# Reading a nanobody interface, substitution by substitution

The target is a copper-binding protein from Pseudomonadota, or possibly one domain of it. Its site is a patch of strands and neighbouring loops that mixes aromatic, aliphatic and acidic side chains.

Target sequence: MTIRNNIILAGLAATCIYFSAATAHHSHGNYEMTEYTHLEGTVMELHWMNPHTWIYLEVQDGNEEAMVWALEGGSPGALLRGGWEPDTIEAGDEITVRCHRLKDDSNGCLLGFIALPGGEEKEFD

Starting binder, a 115-residue nanobody: QLQLVESGGGLVQAGGSMRLSCAASRNVVIIYAGWHRQAPGKQRELVAKIYKDNTSYADSVKGRFTISRDNTKNTVYLQMNSLKVEDTAVYYCAAVILGEPGQYWGQGTQVTVSS

Predicted complex (target, then binder):
């Protein structure tokens, strides 16, 4: 009898369960905030933009092909108050960062600290 | 929400050609893009990547596959020539997009090469 069919059972598997996989890319909840990841690489591009500054870093992992990481930083206003200027870091610079990587391993990281060669770490959030 | 949409997959005979497309669902700045594939029972592997004018390819496809992009259409292409049965896989595009965290992935498109 059709009355015993739960409509929920018929429709749920195709539609509701799969909404999620592609939608959770942008909250700070997607970063692993309980530990730091350390990356070292060459700055490809820096974009001084609102609401967040972005650094794209080429990271060489041993004999593997180099990977591009998207590093999310603070707003321009916050970084200026912290003593950063738009040209403090430029394409081609070698940097070391401590950041909170994305939980899904998609080569994204929320910046905590940046160090230039021979320099001390400085907050970049 | 931003999506990458693959198209162009399907069934092709060995020795044939096929072009895959990967389009962003809105205007974006693509920093970096690549094509990956996953054959039945195998791990996903990088097939081709492009950054600005620099391209690189897996050894298994070098000389047969060409990655390109059209910045005016926010679209990345994979031209596949001289296809072999071992090229049978689900092909995924991936892109790093300005102002978006991490790497975005398409849903995948099946390529089946028949002997």
């Amino acid at each position: 009898m059709t009355i015993r069919n739960n409509i929920i059972l018929a429709g749920l598997a195709a539609t509701c369960i799969y909404f999620s996989a592609a939608t959770a890319h942008h909250s700070h909840g997607n970063y692993e905030m309980t530990e730091y990841t350390h990356l070292e690489g060459t700055v490809m591009e820096l974009h001084w933009m609102n609401p967040h500054t972005w650094i794209y870093l080429e990271v060489q992992d041993g004999n593997e092909e180099a990977m591009v990481w998207a590093l999310e930083g603070g707003s321009p206003g916050a970084l200026l108050r912290g003593g950063w200027e738009p040209d403090t870091i430029e394409a081609g610079d070698e940097i070391t960062v401590r950041c909170h990587r994305l939980k899904d391993d998609s080569n994204g990281c929320l910046l905590g600290f940046i160090a230039l060669p021979g320099g001390e770490e400085k907050e970049f959030d | 929400q931003l999506q990458l949409v693959e198209s162009g997959g399907g069934l092709v005979q060995a020795g044939g050609s096929m072009r895959l497309s990967c389009a962003a669902s809105r205007n974006v700045v693509i920093i970096y893009a690549g094509w990956h594939r996953q054959a039945p029972g195998k791990q996903r592997e990088l097939v081709a990547k492009i950054y600005k004018d620099n391209t690189s390819y897996a050894d298994s496809v070098k000389g047969r596959f060409t990655i390109s992009r059209d910045n005016t259409k926010n679209t990345v292409y994979l031209q596949m020539n001289s296809l072999k049965v071992e090229d049978t896989a689900v092909y995924y595009c991936a892109a790093v997009i300005l102002g978006e965290p991490g790497q975005y992935w398409g849903q995948g498109t099946q390529v089946t090469v028949s002997s």

All structures and outcomes here are computed predictions, not laboratory measurements. Numbering is sequential along each chain, without an antibody scheme, and residues are the binder's unless assigned to the target.

All three binding loops, the CDRs, start in contact. In CDR1, Ile31 rests on target Tyr56 and Tyr32 on target Val68. In CDR2, Lys49 forms a salt bridge with target Glu65, while Tyr51 meets target Met44 and Glu45. CDR3 covers target His47, Met49, Trp54, Tyr56 and Leu102. Each trial modifies the working design, meaning the best so far, and is judged against it.

## 1. p.Pro101Tyr + p.Gly102Asp

Our model suggests that p.Pro101Tyr + p.Gly102Asp greatly hinders recognition of the target. Pro101 originally sits against target Trp54 and Leu102, with Gly102 grazing the nearby surface. The variant cannot be placed confidently. Replacing a rigid residue and a flexible one may reshape CDR3, but neither substitution can be blamed alone.

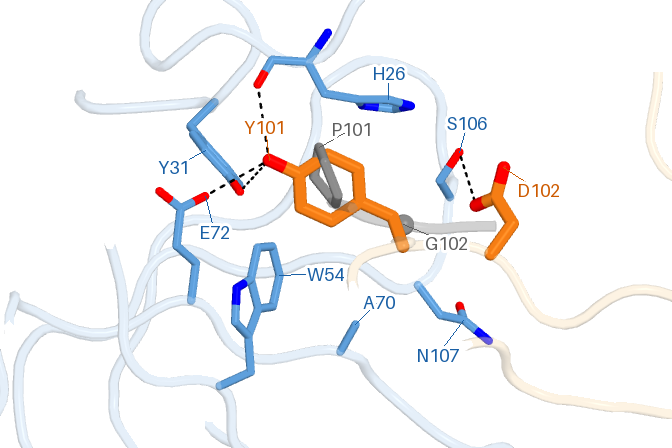
The p.Pro101Tyr + p.Gly102Asp site, with old side chains gray, new ones orange, and target residues including Trp54, Ala70 and Asn107 blue. Each close-up shows one of several predicted models, with close polar atoms joined by dashes; the text goes by what most predictions agree on, which may be fewer bonds.

## 2. p.Ile97Thr

The predicted verdict on p.Ile97Thr is reduced binding. Both residues only brush target Tyr56, so the contacts do not explain the loss.

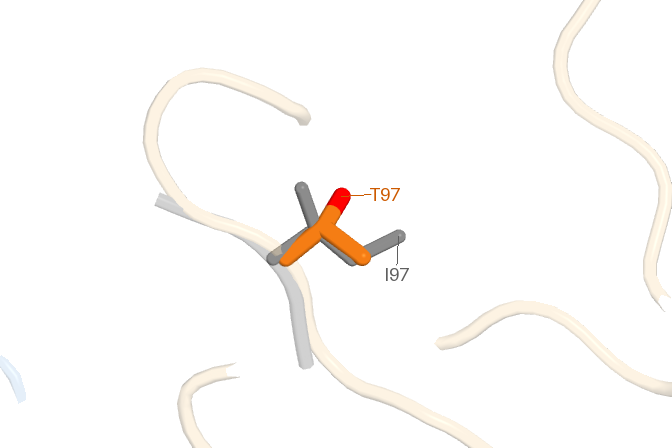
The p.Ile97Thr site, with no target residue near enough to draw.

## 3. p.Gly99Ser

For the p.Gly99Ser variant, binding is expected to deteriorate sharply. Gly99 hydrogen-bonds to target Tyr56 through its backbone, and with serine no reliable pose emerges. Glycine permits backbone angles that other residues disfavor, and this loop may depend on them.

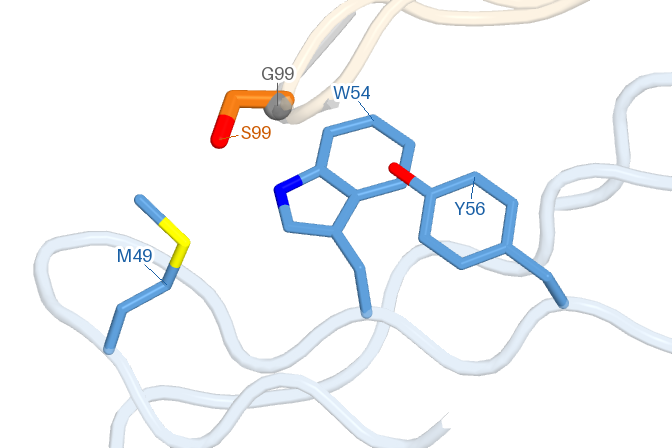
The p.Gly99Ser site beside target Met49, Trp54 and Tyr56.

## 4. p.Gly99Pro

With p.Gly99Pro, predicted binding goes far down. Again the binder has no dependable placement. Proline restricts the backbone and lacks an amide hydrogen, either of which could compromise the bond to target Tyr56.

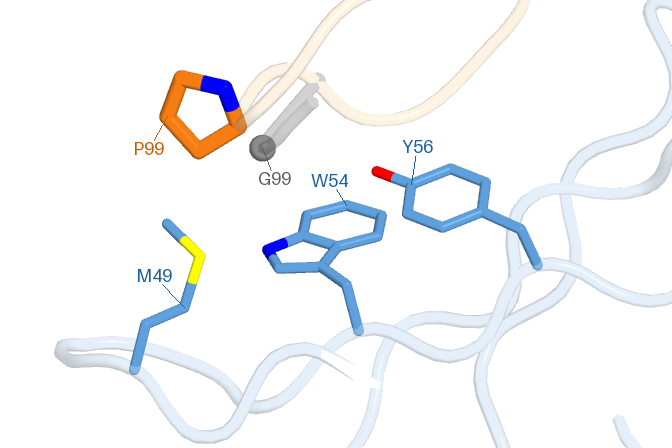
The p.Gly99Pro variant laid onto the earlier pose, with target Met49, Trp54 and Tyr56.

## 5. p.Val96Leu + p.Gly99Asn

Here is what p.Val96Leu + p.Gly99Asn does: it lowers predicted affinity. Position 96 trades target Tyr56 for target Val68. Asn99 keeps the backbone bond, lies against target Met49 and Trp54, and hydrogen-bonds to the latter, while Lys52 gains contact with target Glu45. Extra contacts need not help: loop strain or the lost packing at 96 may outweigh them.

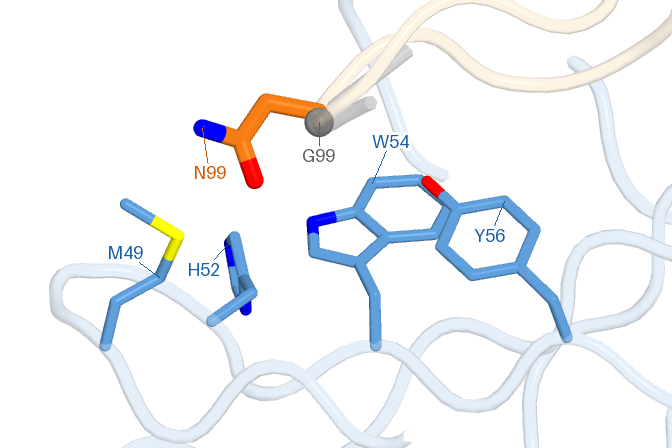
The p.Gly99Asn site among target Met49, His52, Trp54 and Tyr56.

## 6. p.Tyr51His

If the binder acquires p.Tyr51His, the complex is predicted to be more stable. Histidine preserves tyrosine's contact with target Met44 and hydrogen bond to target Glu45, and also packs against that glutamate. Ile31 gains target Glu45 and His47, and Tyr32 gains target Met44, although Lys49 loses its bond to the backbone of target Ala66. The smaller polar ring may let CDR1 settle closer. This becomes the working design.

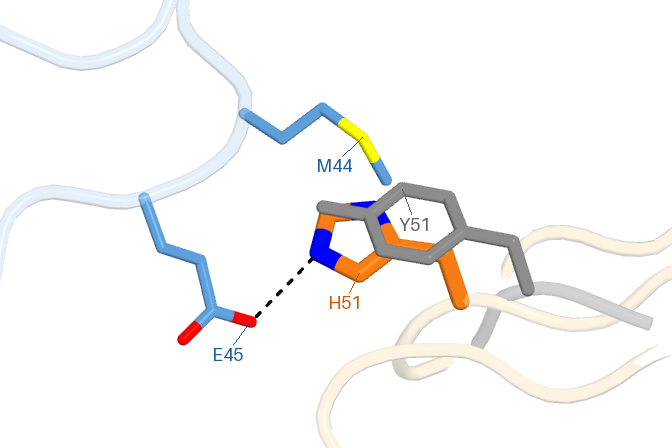
The p.Tyr51His site beside target Met44 and Glu45.

## 7. p.Ile31Asn

Our model suggests that p.Ile31Asn severely impairs recognition. Ile31 lies across target Glu45, His47 and Tyr56, whereas the asparagine variant has no trustworthy pose. A polar amide is probably a poor replacement for hydrocarbon against those rings.

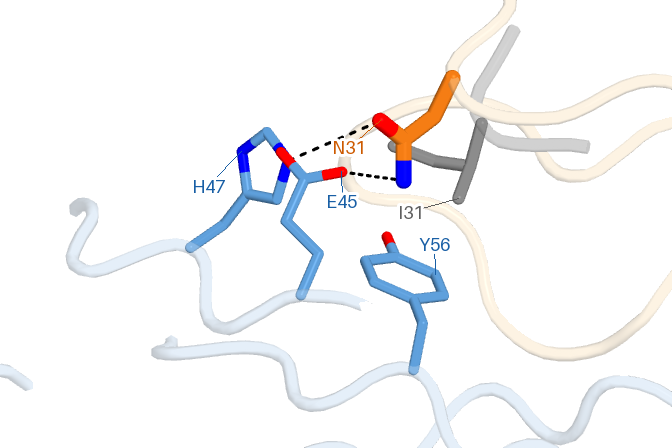
The p.Ile31Asn site with target Glu45, His47 and Tyr56.

## 8. p.His51Phe + p.Leu98Lys

The computed verdict on p.His51Phe + p.Leu98Lys is greatly reduced binding. Phe51 retains target Met44 but cannot hydrogen-bond to target Glu45. Lys98 keeps target His47 while losing leucine's contacts with target Met49 and Tyr56. The binder shifts, and Ile31 leaves target Glu45. Either substitution could be responsible.

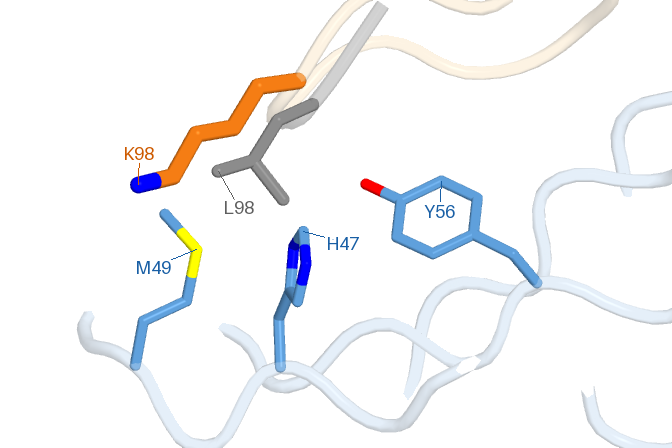
The p.Leu98Lys site with target His47, Met49 and Tyr56.

## 9. p.Tyr32Phe + p.Leu98Tyr

For the p.Tyr32Phe + p.Leu98Tyr variant, modelled binding deteriorates steeply. Beforehand, Tyr32 touches target Met44 and Val68, and Leu98 fits among target His47, Met49 and Tyr56. Afterwards the pose is uncertain. Tyrosine may be too bulky at 98, though this pair does not isolate that effect.

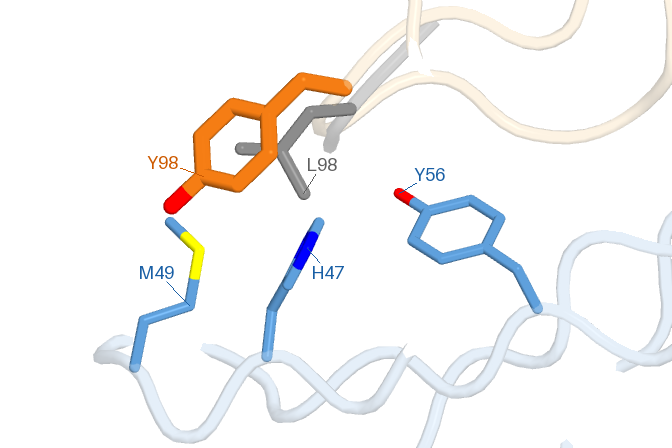
The p.Leu98Tyr site with target His47, Met49 and Tyr56.

## 10. p.Gly99Asp

With p.Gly99Asp, predicted binding goes down. Aspartate keeps the backbone bond to target Tyr56, touches target Met49 and hydrogen-bonds to target Trp54. However, the pose moves and Leu98 loses target Met49 and Tyr56. The new contacts seem to cost more useful packing next door.

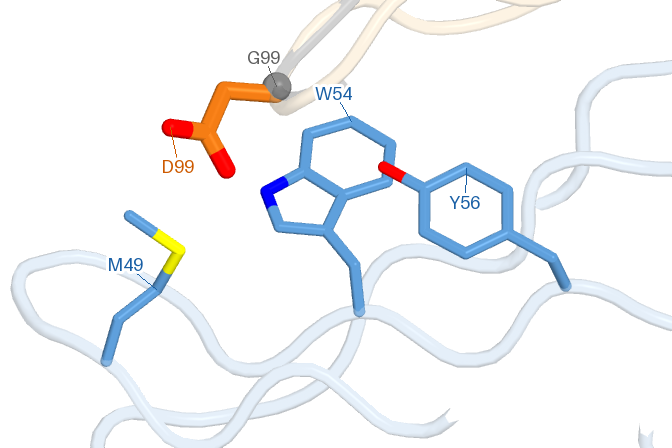
The p.Gly99Asp site beside target Met49, Trp54 and Tyr56.

## 11. p.Ile97Leu

Here is what p.Ile97Leu does: it raises predicted affinity. A glancing contact with target Tyr56 becomes a hydrogen bond from the Leu97 backbone. Leucine branches farther from the backbone than isoleucine or threonine, which may ease that geometry. The gain comes despite Tyr32 leaving target Met44, His51 losing its packing against target Glu45, and Lys49 losing a salt bridge with target Glu58. Leu97 joins His51 in the working design.

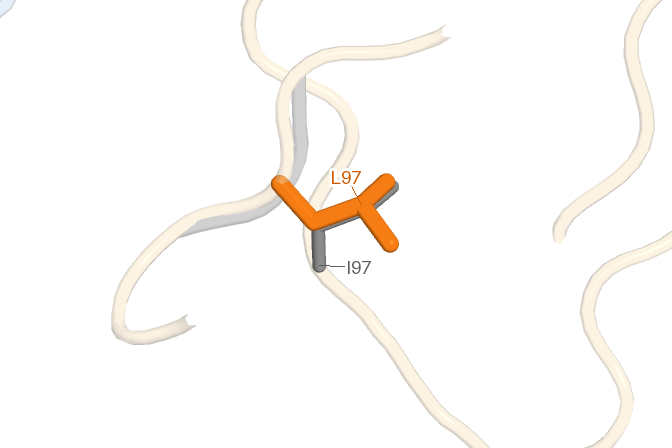
The p.Ile97Leu site, with no target residue near enough to draw.

## 12. p.Tyr32Phe

If the binder acquires p.Tyr32Phe alone, the complex is expected to be less stable. Both rings rest on target Val68. The hydroxyl therefore appears useful, although the contacts do not show why.

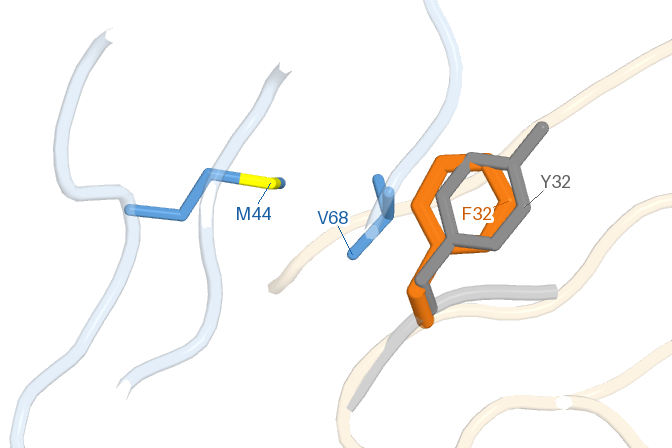
The p.Tyr32Phe site beside target Met44 and Val68.

## 13. p.Gly99Pro

Our model suggests that p.Gly99Pro strongly hinders recognition in this updated background too. The binder adopts a different pose, where Pro99 has neither glycine's bond to target Tyr56 nor any other lasting contact. His51 and Leu97 do not rescue it.

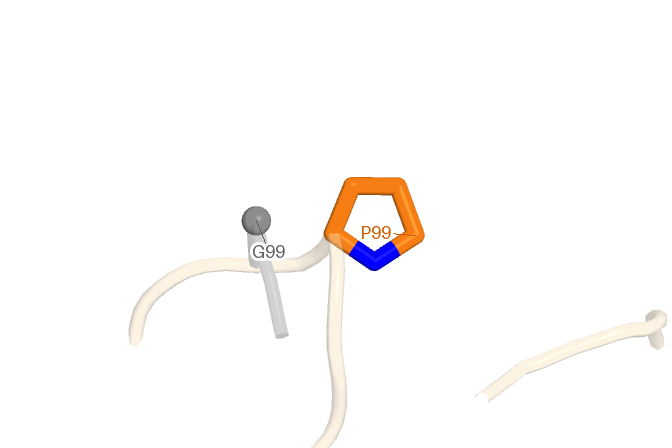
The p.Gly99Pro site, with the old binder laid onto the new pose and no target residue near enough to draw.

## 14. p.Lys52Arg

The predicted verdict on p.Lys52Arg is essentially unchanged binding. Arginine keeps lysine's packing against target Glu45 and adds a salt bridge, whose benefit may be offset by stripping water from the charges. The working design keeps Lys52.

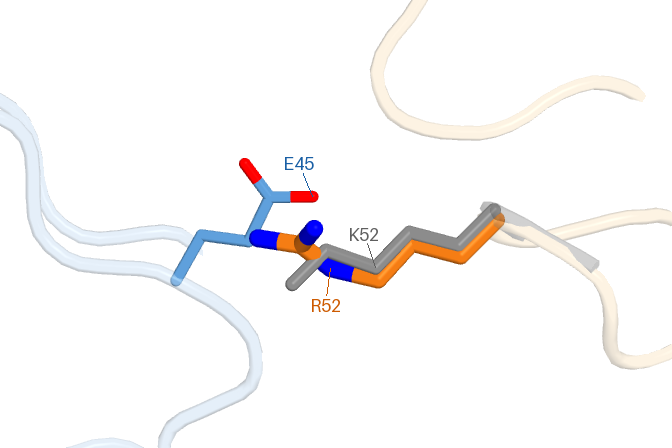
The p.Lys52Arg site beside target Glu45.

## 15. p.Ser56Asn + p.Gln103Asp

For the p.Ser56Asn + p.Gln103Asp variant, binding is predicted to improve. Binder position 56 makes no persistent contact before or after. Gln103 only skims target Val68, Ser106 and Asn107, whereas the shorter Asp103 packs against target Asn107 and hydrogen-bonds to its backbone. His51 also regains packing with target Glu45, and Pro101 with target Trp54. The contacts point toward Asp103, but neither substitution is tested alone. Both enter the working design.

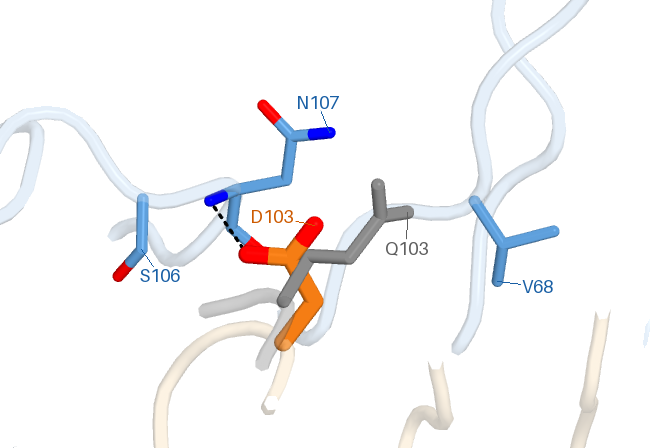
The p.Gln103Asp site with target Val68, Ser106 and Asn107.

## 16. p.Lys49Phe + p.His51Lys

With p.Lys49Phe + p.His51Lys, computed binding drops steeply. In the working design, Lys49 again pairs with target Glu58. Phe49 instead lies against target Glu65, while Lys51 takes over the salt bridge, keeping target Met44 but abandoning target Glu45. The pose shifts and Lys52 reaches target Met44, but Ile31 loses target His47 and Leu97 its bond to target Tyr56. Relocating a charge pair apparently does not preserve the surrounding fit.

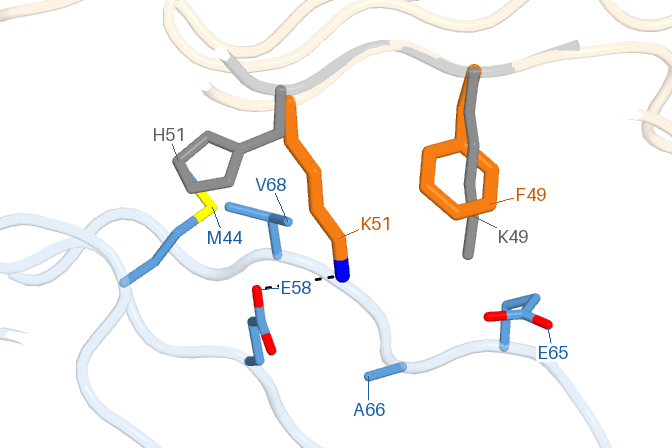
The p.Lys49Phe + p.His51Lys site, with the old binder laid onto the new pose, near target Met44, Glu58 and Glu65.

## 17. p.Val96Phe + p.Asp103His

Here is what p.Val96Phe + p.Asp103His does: it leaves predicted affinity about the same. Phe96 keeps target Tyr56 and Val68 and extends to target Trp69, Ala70 and Asn107. His103 retains the interactions with target Asn107 and adds packing and hydrogen bonds with target Ser106. As the binder shifts, Tyr32 gains target Met44, but Leu97 loses its bond to target Tyr56, perhaps cancelling the gains. Neither substitution is kept.

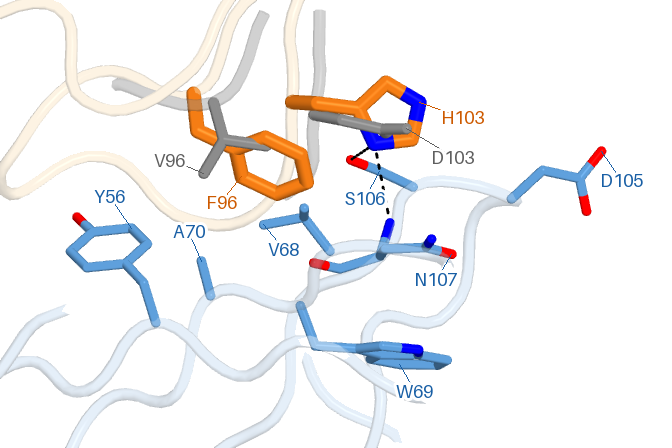
The p.Val96Phe + p.Asp103His site, with target residues including Tyr56, Val68, Ser106 and Asn107.

## 18. p.Lys52Leu

If the binder acquires p.Lys52Leu, the modelled complex is less stable. Lysine lies along target Glu45, which leucine scarcely reaches. Since arginine is tolerated, a long, positive side chain seems to suit this acidic neighbour.

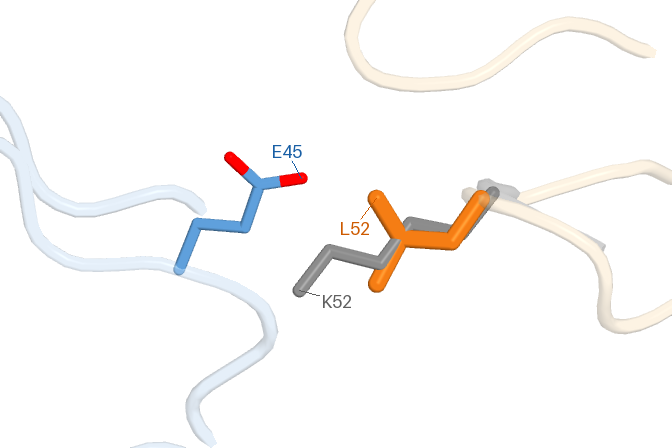
The p.Lys52Leu site beside target Glu45.

## 19. p.Lys49Trp + p.His51Arg

Our model suggests that p.Lys49Trp + p.His51Arg greatly weakens recognition. Trp49 gives up the salt bridge with target Glu58 and only grazes target Glu65. Arg51 takes that bridge and keeps target Met44, but loses target Glu45. In the shifted pose, Lys52 also leaves that glutamate, and Leu97 loses its bond to target Tyr56. As in trial 16, rearranging CDR2 appears to disturb CDR3.

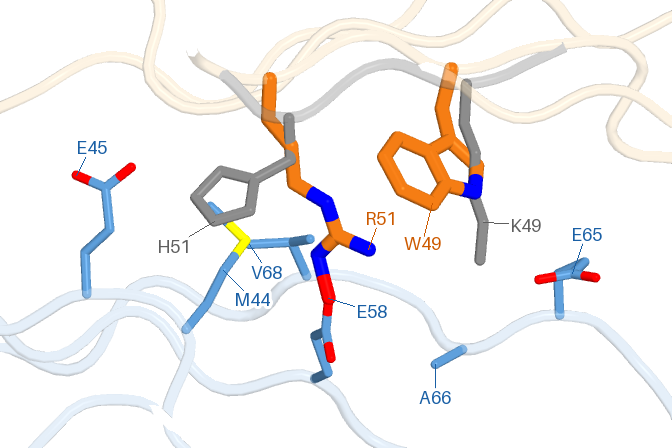
The p.Lys49Trp + p.His51Arg site, with target residues including Met44, Glu45, Glu58 and Glu65.

## The resulting design

The overall best is the design from trial 15, carrying p.Tyr51His + p.Ser56Asn + p.Ile97Leu + p.Gln103Asp. It is predicted to bind far better than the start, and its interface is modelled with confidence.

Final sequence: QLQLVESGGGLVQAGGSMRLSCAASRNVVIIYAGWHRQAPGKQRELVAKIHKDNTNYADSVKGRFTISRDNTKNTVYLQMNSLKVEDTAVYYCAAVLLGEPGDYWGQGTQVTVSS

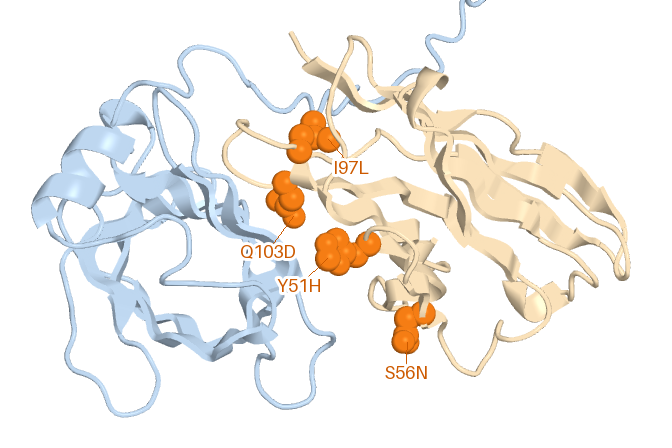
The whole final complex, with the target pale blue, the binder pale orange, and side chains that differ from the start as orange spheres.

## What this target wants

The predictions favor an interface centred on target Tyr56, with hydrophobic Ile31, Val96 and Leu98 around it and backbone hydrogen bonds from Leu97 and Gly99. They prefer leucine to β-branched residues at 97, and glycine to every alternative tried at 99. Nearby, Pro101 covers target Trp54 and Leu102, and tyrosine outperforms phenylalanine at 32, against target Val68.

Facing target Glu45 and Glu58, the favored arrangement is a compact hydrogen-bonding ring at 51, lysine at 49, and lysine or arginine at 52. Asp103 suits the backbone of target Asn107, though its benefit is seen only together with Asn56.

The predictions argue against a polar amide at 31 and leucine at 52. On the evidence of paired substitutions only, they also disfavor lysine or tyrosine at 98, replacing Pro101 and Gly102 together, and an aromatic at 49 with a long cation at 51. Added contacts bring no predicted gain when they displace the existing ones around target Tyr56.